Mutating a minibinder against an NtrC family response regulator

A proline sits where a loop turns into a helix on the surface of our target, a DNA-binding NtrC family response regulator from Edaphobacter. Beside it lie the isoleucines and threonines of another helix, and across this site rests a minibinder of 76 residues.

Target sequence: MLGSQKPKVLIVDDERVITDTLVTIFSNSGYEARGGYSAEEAVAIVESAEWCPQLAIIDVCLPGMNGIDLAVLFRALCPDCHIALFSGQAATGQMLEQAQQDGHSFEIFAKPVHPTELLGVASNKLSPLIADRKDQPASTDPMPQTSC

Starting binder: SPLTEEELEEKVQMVYNLLVELSKMKIKQGATEEELMEKFREVYPEYSEEFNLKFAEKFGGPPYIRPVFEKVLAEN

Computed backbone of the complex, before any changes:
């Protein structure tokens, strides 16, 4: 069971140095990480390789299909995938509001985001996959059913 | 289209943060300074002249050389 339980993380950013470095950082942190440099590459990874991530970290400003539209598409392609967006643009708010009117909301992080913050998001969102035995099913947690 | 000054600053700062964190991880795994410098040269080819000048202005040298290592070594 060991080693075969690496949570899958996809990183999508058209700045190749950012994508490649984050993939390396996540891979060295116990994740199975892959990178795409466009929305089209990200979709191809999911569809062609039958490889659905548990977390997708997506830059809003992608060439062609923007990162918000990609995130909406990923909810259909990989329904269990958690999505975190990051952006350095003030105009991102208009795109987020349009997605919210269509029934989608996303967690956004401002660039320059620190990699430990992104690793923290992964740990927080994926903790059930990482710490499966002890914490999983609230019914086995020492306090799950009553003490609230 | 060319990066705005704000976009370039964001990219420079983000790359620096990424390289520092990667270096910390590799040093904890037993990497030497020389091994890290060699890996960075192989994996992260030279950036644009504009990027390198901005990075050097801010951090004292190119992104794949001394300023990252000196920061990490001083913290450890």
């Amino acid at each position: 069971m060991l080693g075969s339980q690496k949570p899958k993380v996809l990183i999508v950013d058209d700045e190749r140095v950012i994508t490649d470095t984050l993939v390396t950082i996540f891979s060295n942190s116990g994740y199975e990480a892959r990178g795409g440099y466009s929305a089209e590459e990200a979709v191809a990874i999911v569809e062609s390789a039958e490889w659905c991530p548990q977390l997708a970290i997506i830059d809003v400003c992608l060439p062609g299909m923007n990162g918000i539209d990609l995130a909406v598409l990923f909810r259909a392609l990989c329904p269990d995938c958690h999505i975190a967006l990051f952006s350095g643009q003030a105009a991102t708010g208009q795109m987020l509001e349009q997605a919210q009117q269509d029934g989608h909301s996303f967690e956004i992080f401002a660039k320059p985001v620190h990699p430990t913050e992104l690793l923290g998001v992964a740990s927080n969102k994926l903790s059930p996959l990482i710490a499966d035995r002890k914490d999983q099913p609230a019914s086995t947690d020492p306090m799950p059913q009553t003490s609230c | 289209s060319p990066l705005t000054e704000e976009e370039l600053e964001e990219k420079v700062q983000m790359v620096y943060n990424l390289l520092v964190e990667l270096s910390k991880m590799k040093i904890k795994q037993g990497a030497t300074e020389e091994e890290l410098m060699e890996k960075f040269r192989e994996v992260y080819p030279e950036y644009s002249e504009e990027f390198n000048l901005k990075f050097a202005e801010k951090f004292g040298g190119p992104p794949y050389i001394r300023p990252v290592f000196e920061k990490v070594l001083a913290e450890n």

Every structure here, and every verdict on whether a mutation helps, hurts or leaves binding alone, is computed rather than measured.

The binder's first helix runs from the target's Glu15, past Ile18, to Ile25 and that proline, Pro115. Binder Tyr44 and Tyr47 cover target Val17. Each trial mutates the parent, meaning the best design so far.

Trial 1 makes K11A and M14N in the first helix. Binder Lys11 forms a salt bridge with target Glu15, and binder Met14 nestles among the target's Ile18, Phe86, Lys111 and Val113. Predicted binding is weaker, and the variant cannot be placed reliably. Losing the charge pair or putting an amide among greasy side chains could each be responsible.

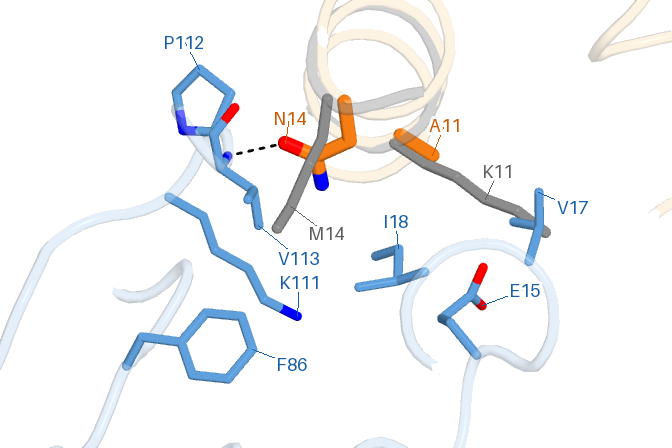
M14N and K11A near target Glu15, Ile18, Phe86 and Val113, with old side chains gray, new ones orange and target residues blue. The close-ups each come from a single predicted structure, whose polar contacts are dashed; the text counts only contacts that most of the models share.

Trial 2 combines L18Y and L22V. Binder Leu18 lies against the target's Ile18, Thr21, Leu22 and Pro115, while the binder's own Leu22 meets target Thr24 and Ile25. The pair is inferior by the score and has no trustworthy pose. Tyrosine may be too large for the central position, or valine too short for its neighbors.

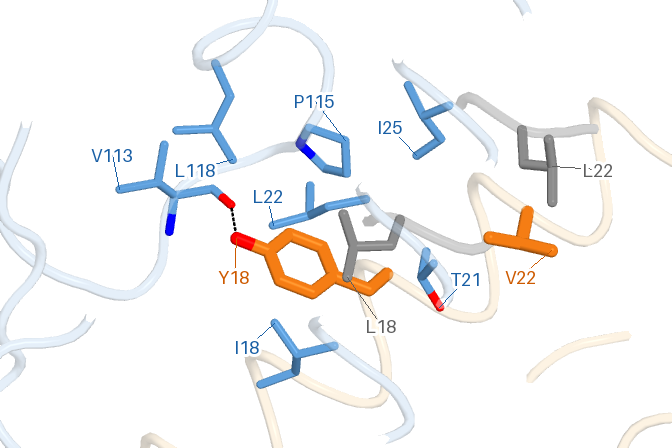
L18Y and L22V facing target Ile18, Thr21, Leu22, Ile25 and Pro115.

Trial 3 brings E21F and K39Y. Binder Glu21 rests on target Ile25 and Pro115, whereas Lys39, in the binder's second helix, has no lasting contact. Predicted binding is stronger, and this becomes the parent. The new Phe21 keeps both partners and adds target Leu119, while Tyr39 only grazes target Thr24. An aromatic ring probably suits this nonpolar patch better than a carboxylate, although the two mutations are not tested apart.

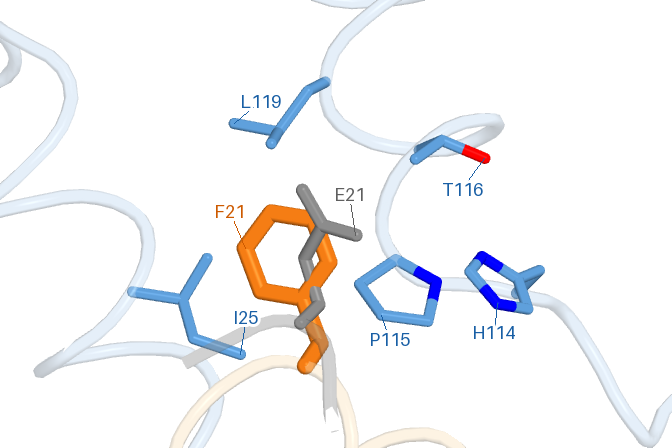
E21F beside target Ile25, Pro115 and Leu119.

In trial 4, N17V replaces the asparagine lying against target His114, and F21G removes the ring from target Ile25, Pro115 and Leu119. The result is inferior by the score, with no dependable placement. Glycine would leave the patch bare, and both new residues are mediocre helix formers.

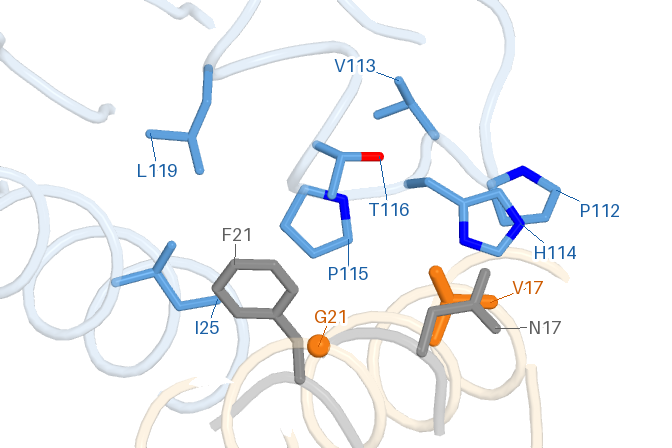
N17V and F21G near target Ile25, His114, Pro115 and Leu119.

Trial 5 adds a hydroxyl to the same ring with F21Y, and Y47N changes a binder loop residue touching target Val17. Predicted binding is about the same, so the parent stays. Binder Tyr21 retains the phenylalanine's contacts and reaches target Thr116, and Asn47 still touches target Val17. The patch seems to accept either ring.

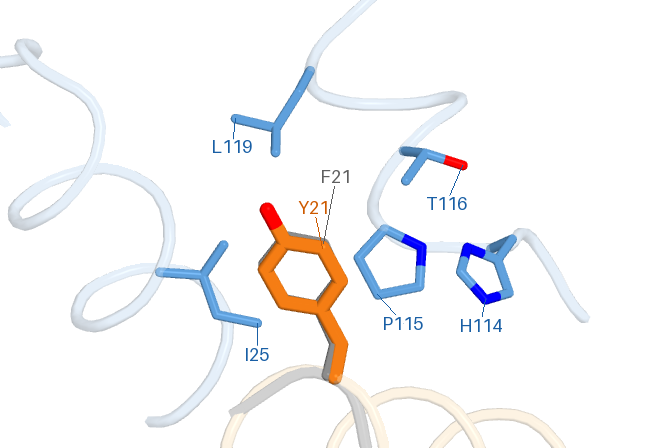
F21Y with target Ile25, Pro115, Thr116 and Leu119.

Trial 6 pairs E10S with L22M. In the parent, binder Glu10 leans on target Lys111, and binder Leu22 on target Thr21 and Thr24. The two designs are level by the score, and neither mutation is kept. Serine still meets the lysine, and methionine adds target Ile25 to the leucine's partners, suggesting some latitude at both positions.

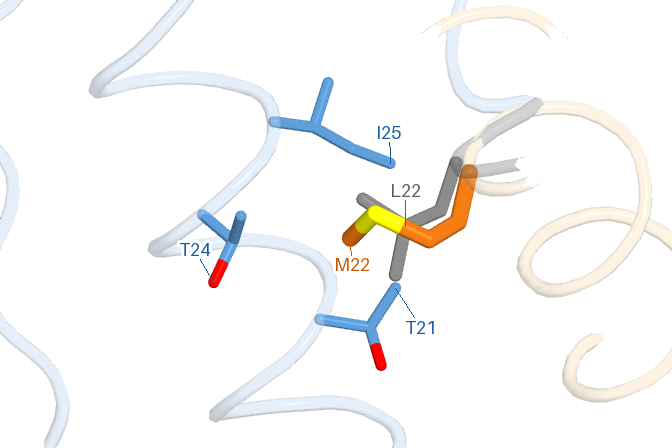
L22M against target Thr21, Thr24 and Ile25.

Trial 7 uses K11R at the salt bridge to target Glu15, and F21M on the patch around target Pro115. Predicted binding comes out weaker, and the pose is uncertain. Since arginine preserves the charge, I suspect the exchange of a flat, rigid ring for a flexible chain.

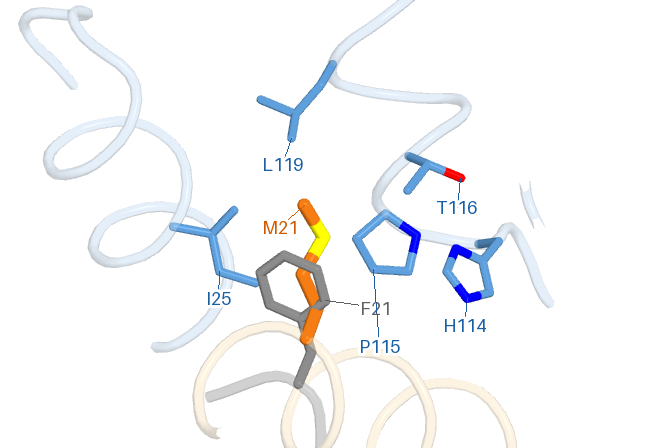
F21M near target Ile25, Pro115 and Leu119.

Trial 8 makes E7D, at a position with no regular target contact, and L18A, at the leucine seated between target Ile18 and Pro115. This variant is inferior by the score and finds no convincing pose. Alanine would plausibly leave a hollow in the middle of the interface.

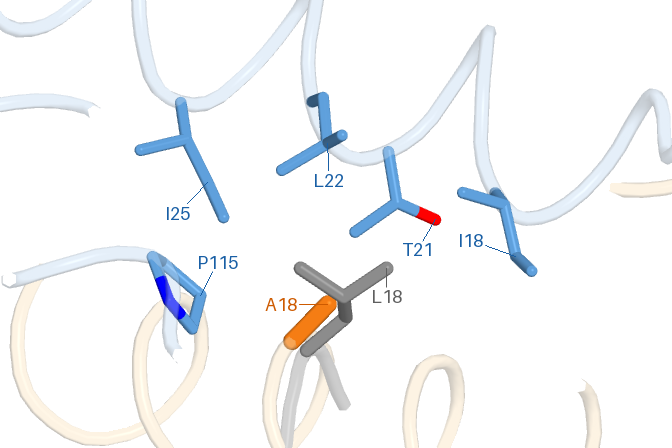
L18A among target Ile18, Thr21, Leu22 and Pro115.

Trial 9 introduces K11Y and F21H, replacing the lysine paired with target Glu15 and the ring on target Ile25, Pro115 and Leu119. Predicted binding is far weaker. With no reliable model, I can only infer that tyrosine forfeits the charge pair while the smaller, more polar histidine covers the patch poorly.

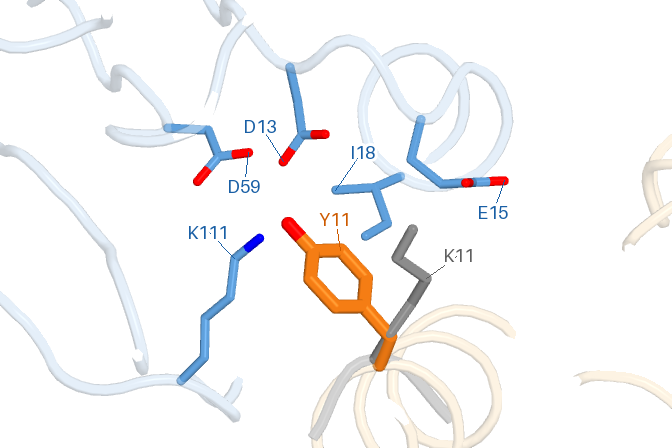
K11Y, with the variant laid onto the earlier design's pose, near target Asp13, Glu15, Asp59 and Lys111.

Trial 10 tests L22Y and P45R. Binder Leu22 touches target Thr21 and Thr24, and Pro45 in the binder's second helix touches target Val17. The variant is superior by the score, and both mutations carry forward. Tyr22 keeps the same threonine partners, while Arg45 makes no persistent contact. Around them, binder Tyr39 gains a hydrogen bond to target Thr21 as Leu18 loses touch with it, binder Val43 meets target Val17, and Lys11 settles against target Glu15. The benefit may come from a reseating of the second helix, which either mutation could cause.

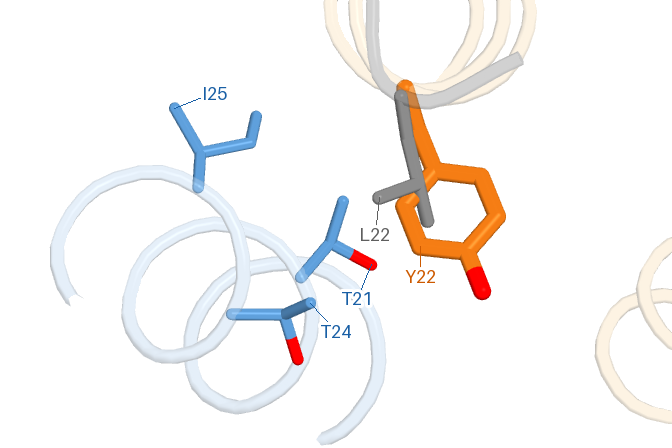
L22Y over target Thr21, Thr24 and Ile25.

Trial 11 makes E10K and Q13N, where binder Glu10 now lies against target Gly88 and Gln13 against target Pro112. Predicted binding is weaker. Lys10 hydrogen bonds to the glycine's backbone and Asn13 still reaches the proline, but binder Tyr47 loses a hydrogen bond to target Glu15. That loss may matter, since the local contacts do not explain the decline.

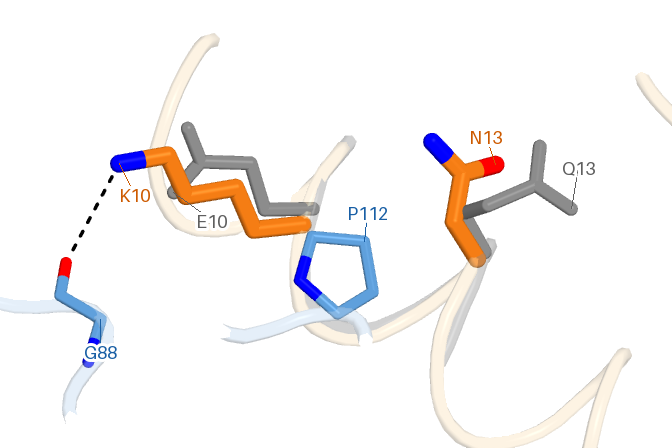
E10K and Q13N beside target Gly88 and Pro112, with the old binder laid onto the new pose.

Trial 12 combines M14W and F21L. Binder Met14 contacts the target's Ile18, Phe86, Pro112 and Val113, and Phe21 covers its usual patch. By the score, the variant is far inferior. Trp14 hydrogen bonds to the backbone of target Pro112 but misses Phe86, Leu21 falls short of target Leu119, and binder Gln13 comes off Pro112. The bulky indole may prop the helix away while leucine covers less surface.

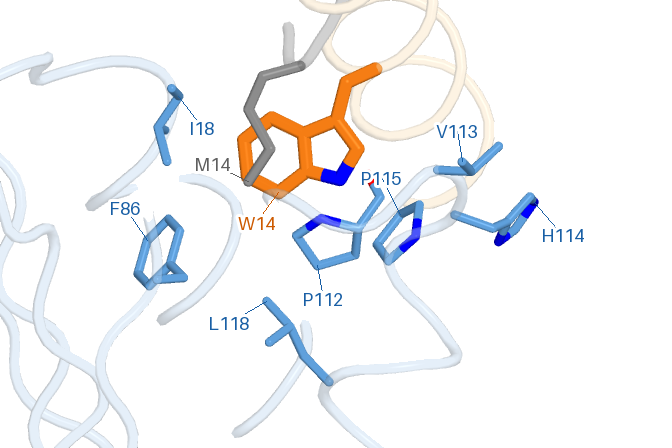
M14W near target Ile18, Phe86, Pro112 and Val113.

Trial 13 changes the same methionine with M14T and adds A74E in the fourth helix, which has no steady contact at that position. Predicted binding is stronger, giving a new parent. Thr14 touches target Ile18 and Val113 and hydrogen bonds to the Val113 backbone. Binder Asn17 now bonds to that backbone too, and Leu18 regains target Thr21. A small hydroxyl side chain probably lets the helix approach the target loop, though A74E may contribute.

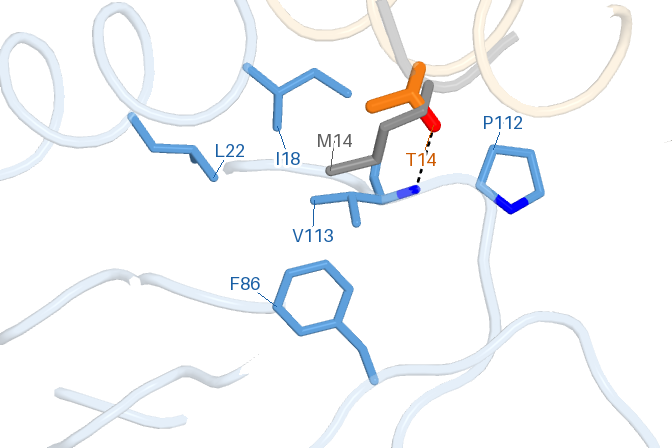
M14T with target Ile18, Phe86, Pro112 and Val113.

Trial 14 applies K11R to the partner of target Glu15, along with G60K at a third-helix position off the interface. Predicted binding is essentially unchanged, and the parent is retained. Arginine keeps the salt bridge, while binder Thr14 shifts its packing from target Val113 to Pro112. Either positive side chain appears to serve, which supports suspecting F21M in trial 7.

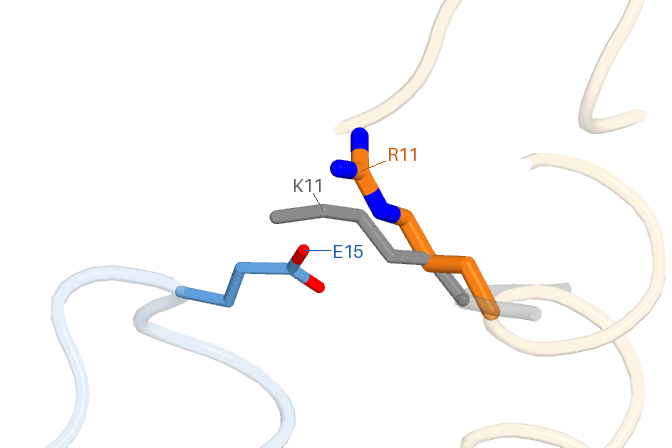
K11R opposite target Glu15.

Trial 15 makes T14F, at the threonine bonded to the backbone of target Val113, and V43T, at a valine on target Val17. Predicted binding is much weaker. Phe14 touches target Ile18, Pro112 and Val113, but its ring cannot supply the hydrogen bond. Thr43 stays on target Val17 as binder Glu46 leaves it. Binder Val15, Phe21 and Tyr47 all gain contacts, yet these apparently do not offset the lost bond, the added bulk or the more polar residue at 43.

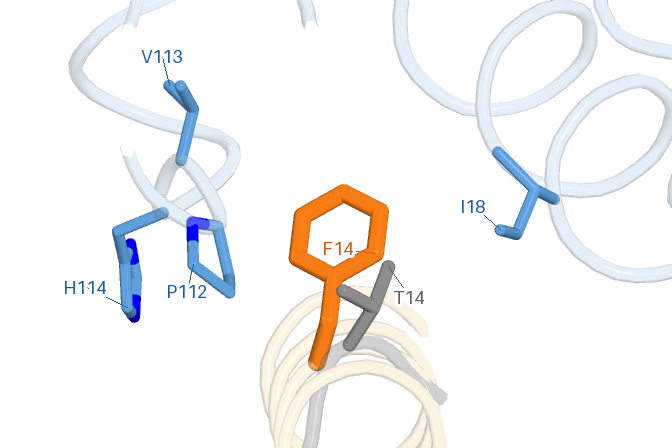
T14F beside target Ile18, Pro112, Val113 and His114.

Trial 16 replaces that threonine through T14I, and M25V shortens a methionine spanning target Thr24, Ile25 and Asn28. The design is far inferior by the score and cannot be positioned with confidence. Isoleucine branches like threonine but is larger and lacks the hydroxyl, and valine has less reach than methionine, so either could be at fault.

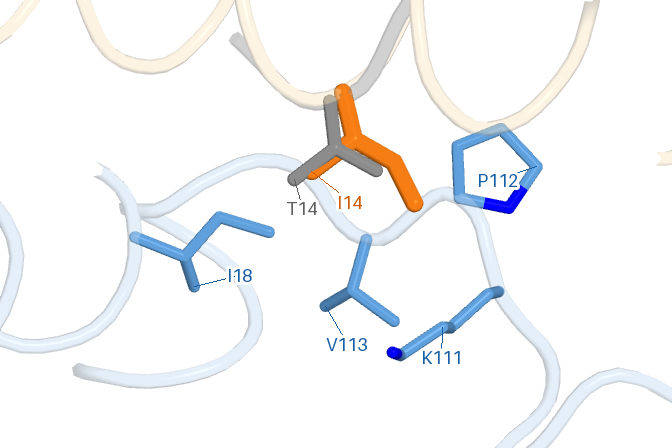
T14I near target Ile18, Lys111, Pro112 and Val113.

Trial 17 makes F51V in the binder's third helix and P62H in a loop, where neither old residue has a steady target contact. The variant is superior by the score and is kept. The new residues also stay off the target. Binder Thr14 trades packing on target Val113 for Pro112, Val15 gains target Ile18, and Met25 loses target Thr24. An adjustment within the binder's fold is possible, but the contacts do not explain the gain.

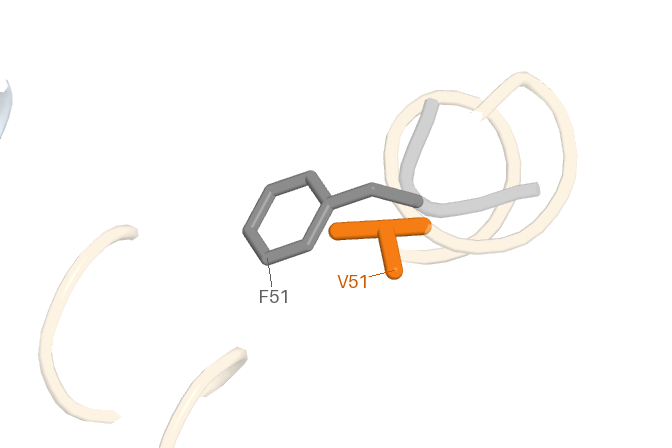
F51V, with no target residue close enough to be drawn.

That design is the best of the run, and its predicted binding is far stronger than the starting binder's. It carries M14T, E21F, L22Y, K39Y, P45R, F51V, P62H and A74E, and its interface is modelled with confidence.

Final binder: SPLTEEELEEKVQTVYNLLVFYSKMKIKQGATEEELMEYFREVYREYSEEVNLKFAEKFGGHPYIRPVFEKVLEEN

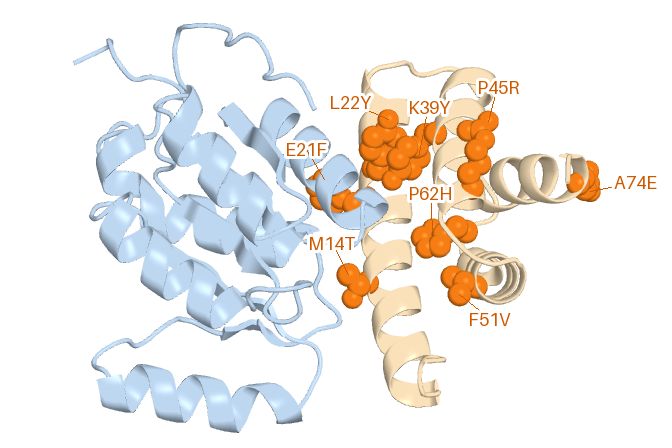
The final complex, with the target pale blue, the binder pale orange and side chains that differ from the start as orange spheres.

Against this target, the predictions favor a helix with a nonpolar center. Binder Leu18 fits against target Ile18, Leu22 and Pro115, and phenylalanine or tyrosine at binder position 21 covers target Ile25, Pro115 and Leu119. Binder Tyr22 and Met25 extend that surface along the target helix from Thr21 to Asn28. Facing the target loop from Pro112 to His114, the favored binder residues are Gln13, a small threonine at 14, and Asn17. In the final model Asn17 holds the hydrogen bond to the backbone of target Val113 while Thr14 simply rests on Pro112, so threonine's size may matter as much as its hydroxyl.

At the rim, the models favor lysine or arginine at binder position 11 for target Glu15, and hydrogen bonds from binder Tyr47, Tyr39 and Gln29 to target Glu15, Thr21 and Asn28, respectively. Binder Val43, Glu46 and Tyr47 cover target Val17. Because the mutations come in pairs, the things to avoid are inferences too. In the binder, the predictions disfavor losing the charge at 11, placing an aromatic residue, isoleucine or asparagine at 14, markedly shrinking or enlarging Leu18, and giving up the six-membered ring at 21.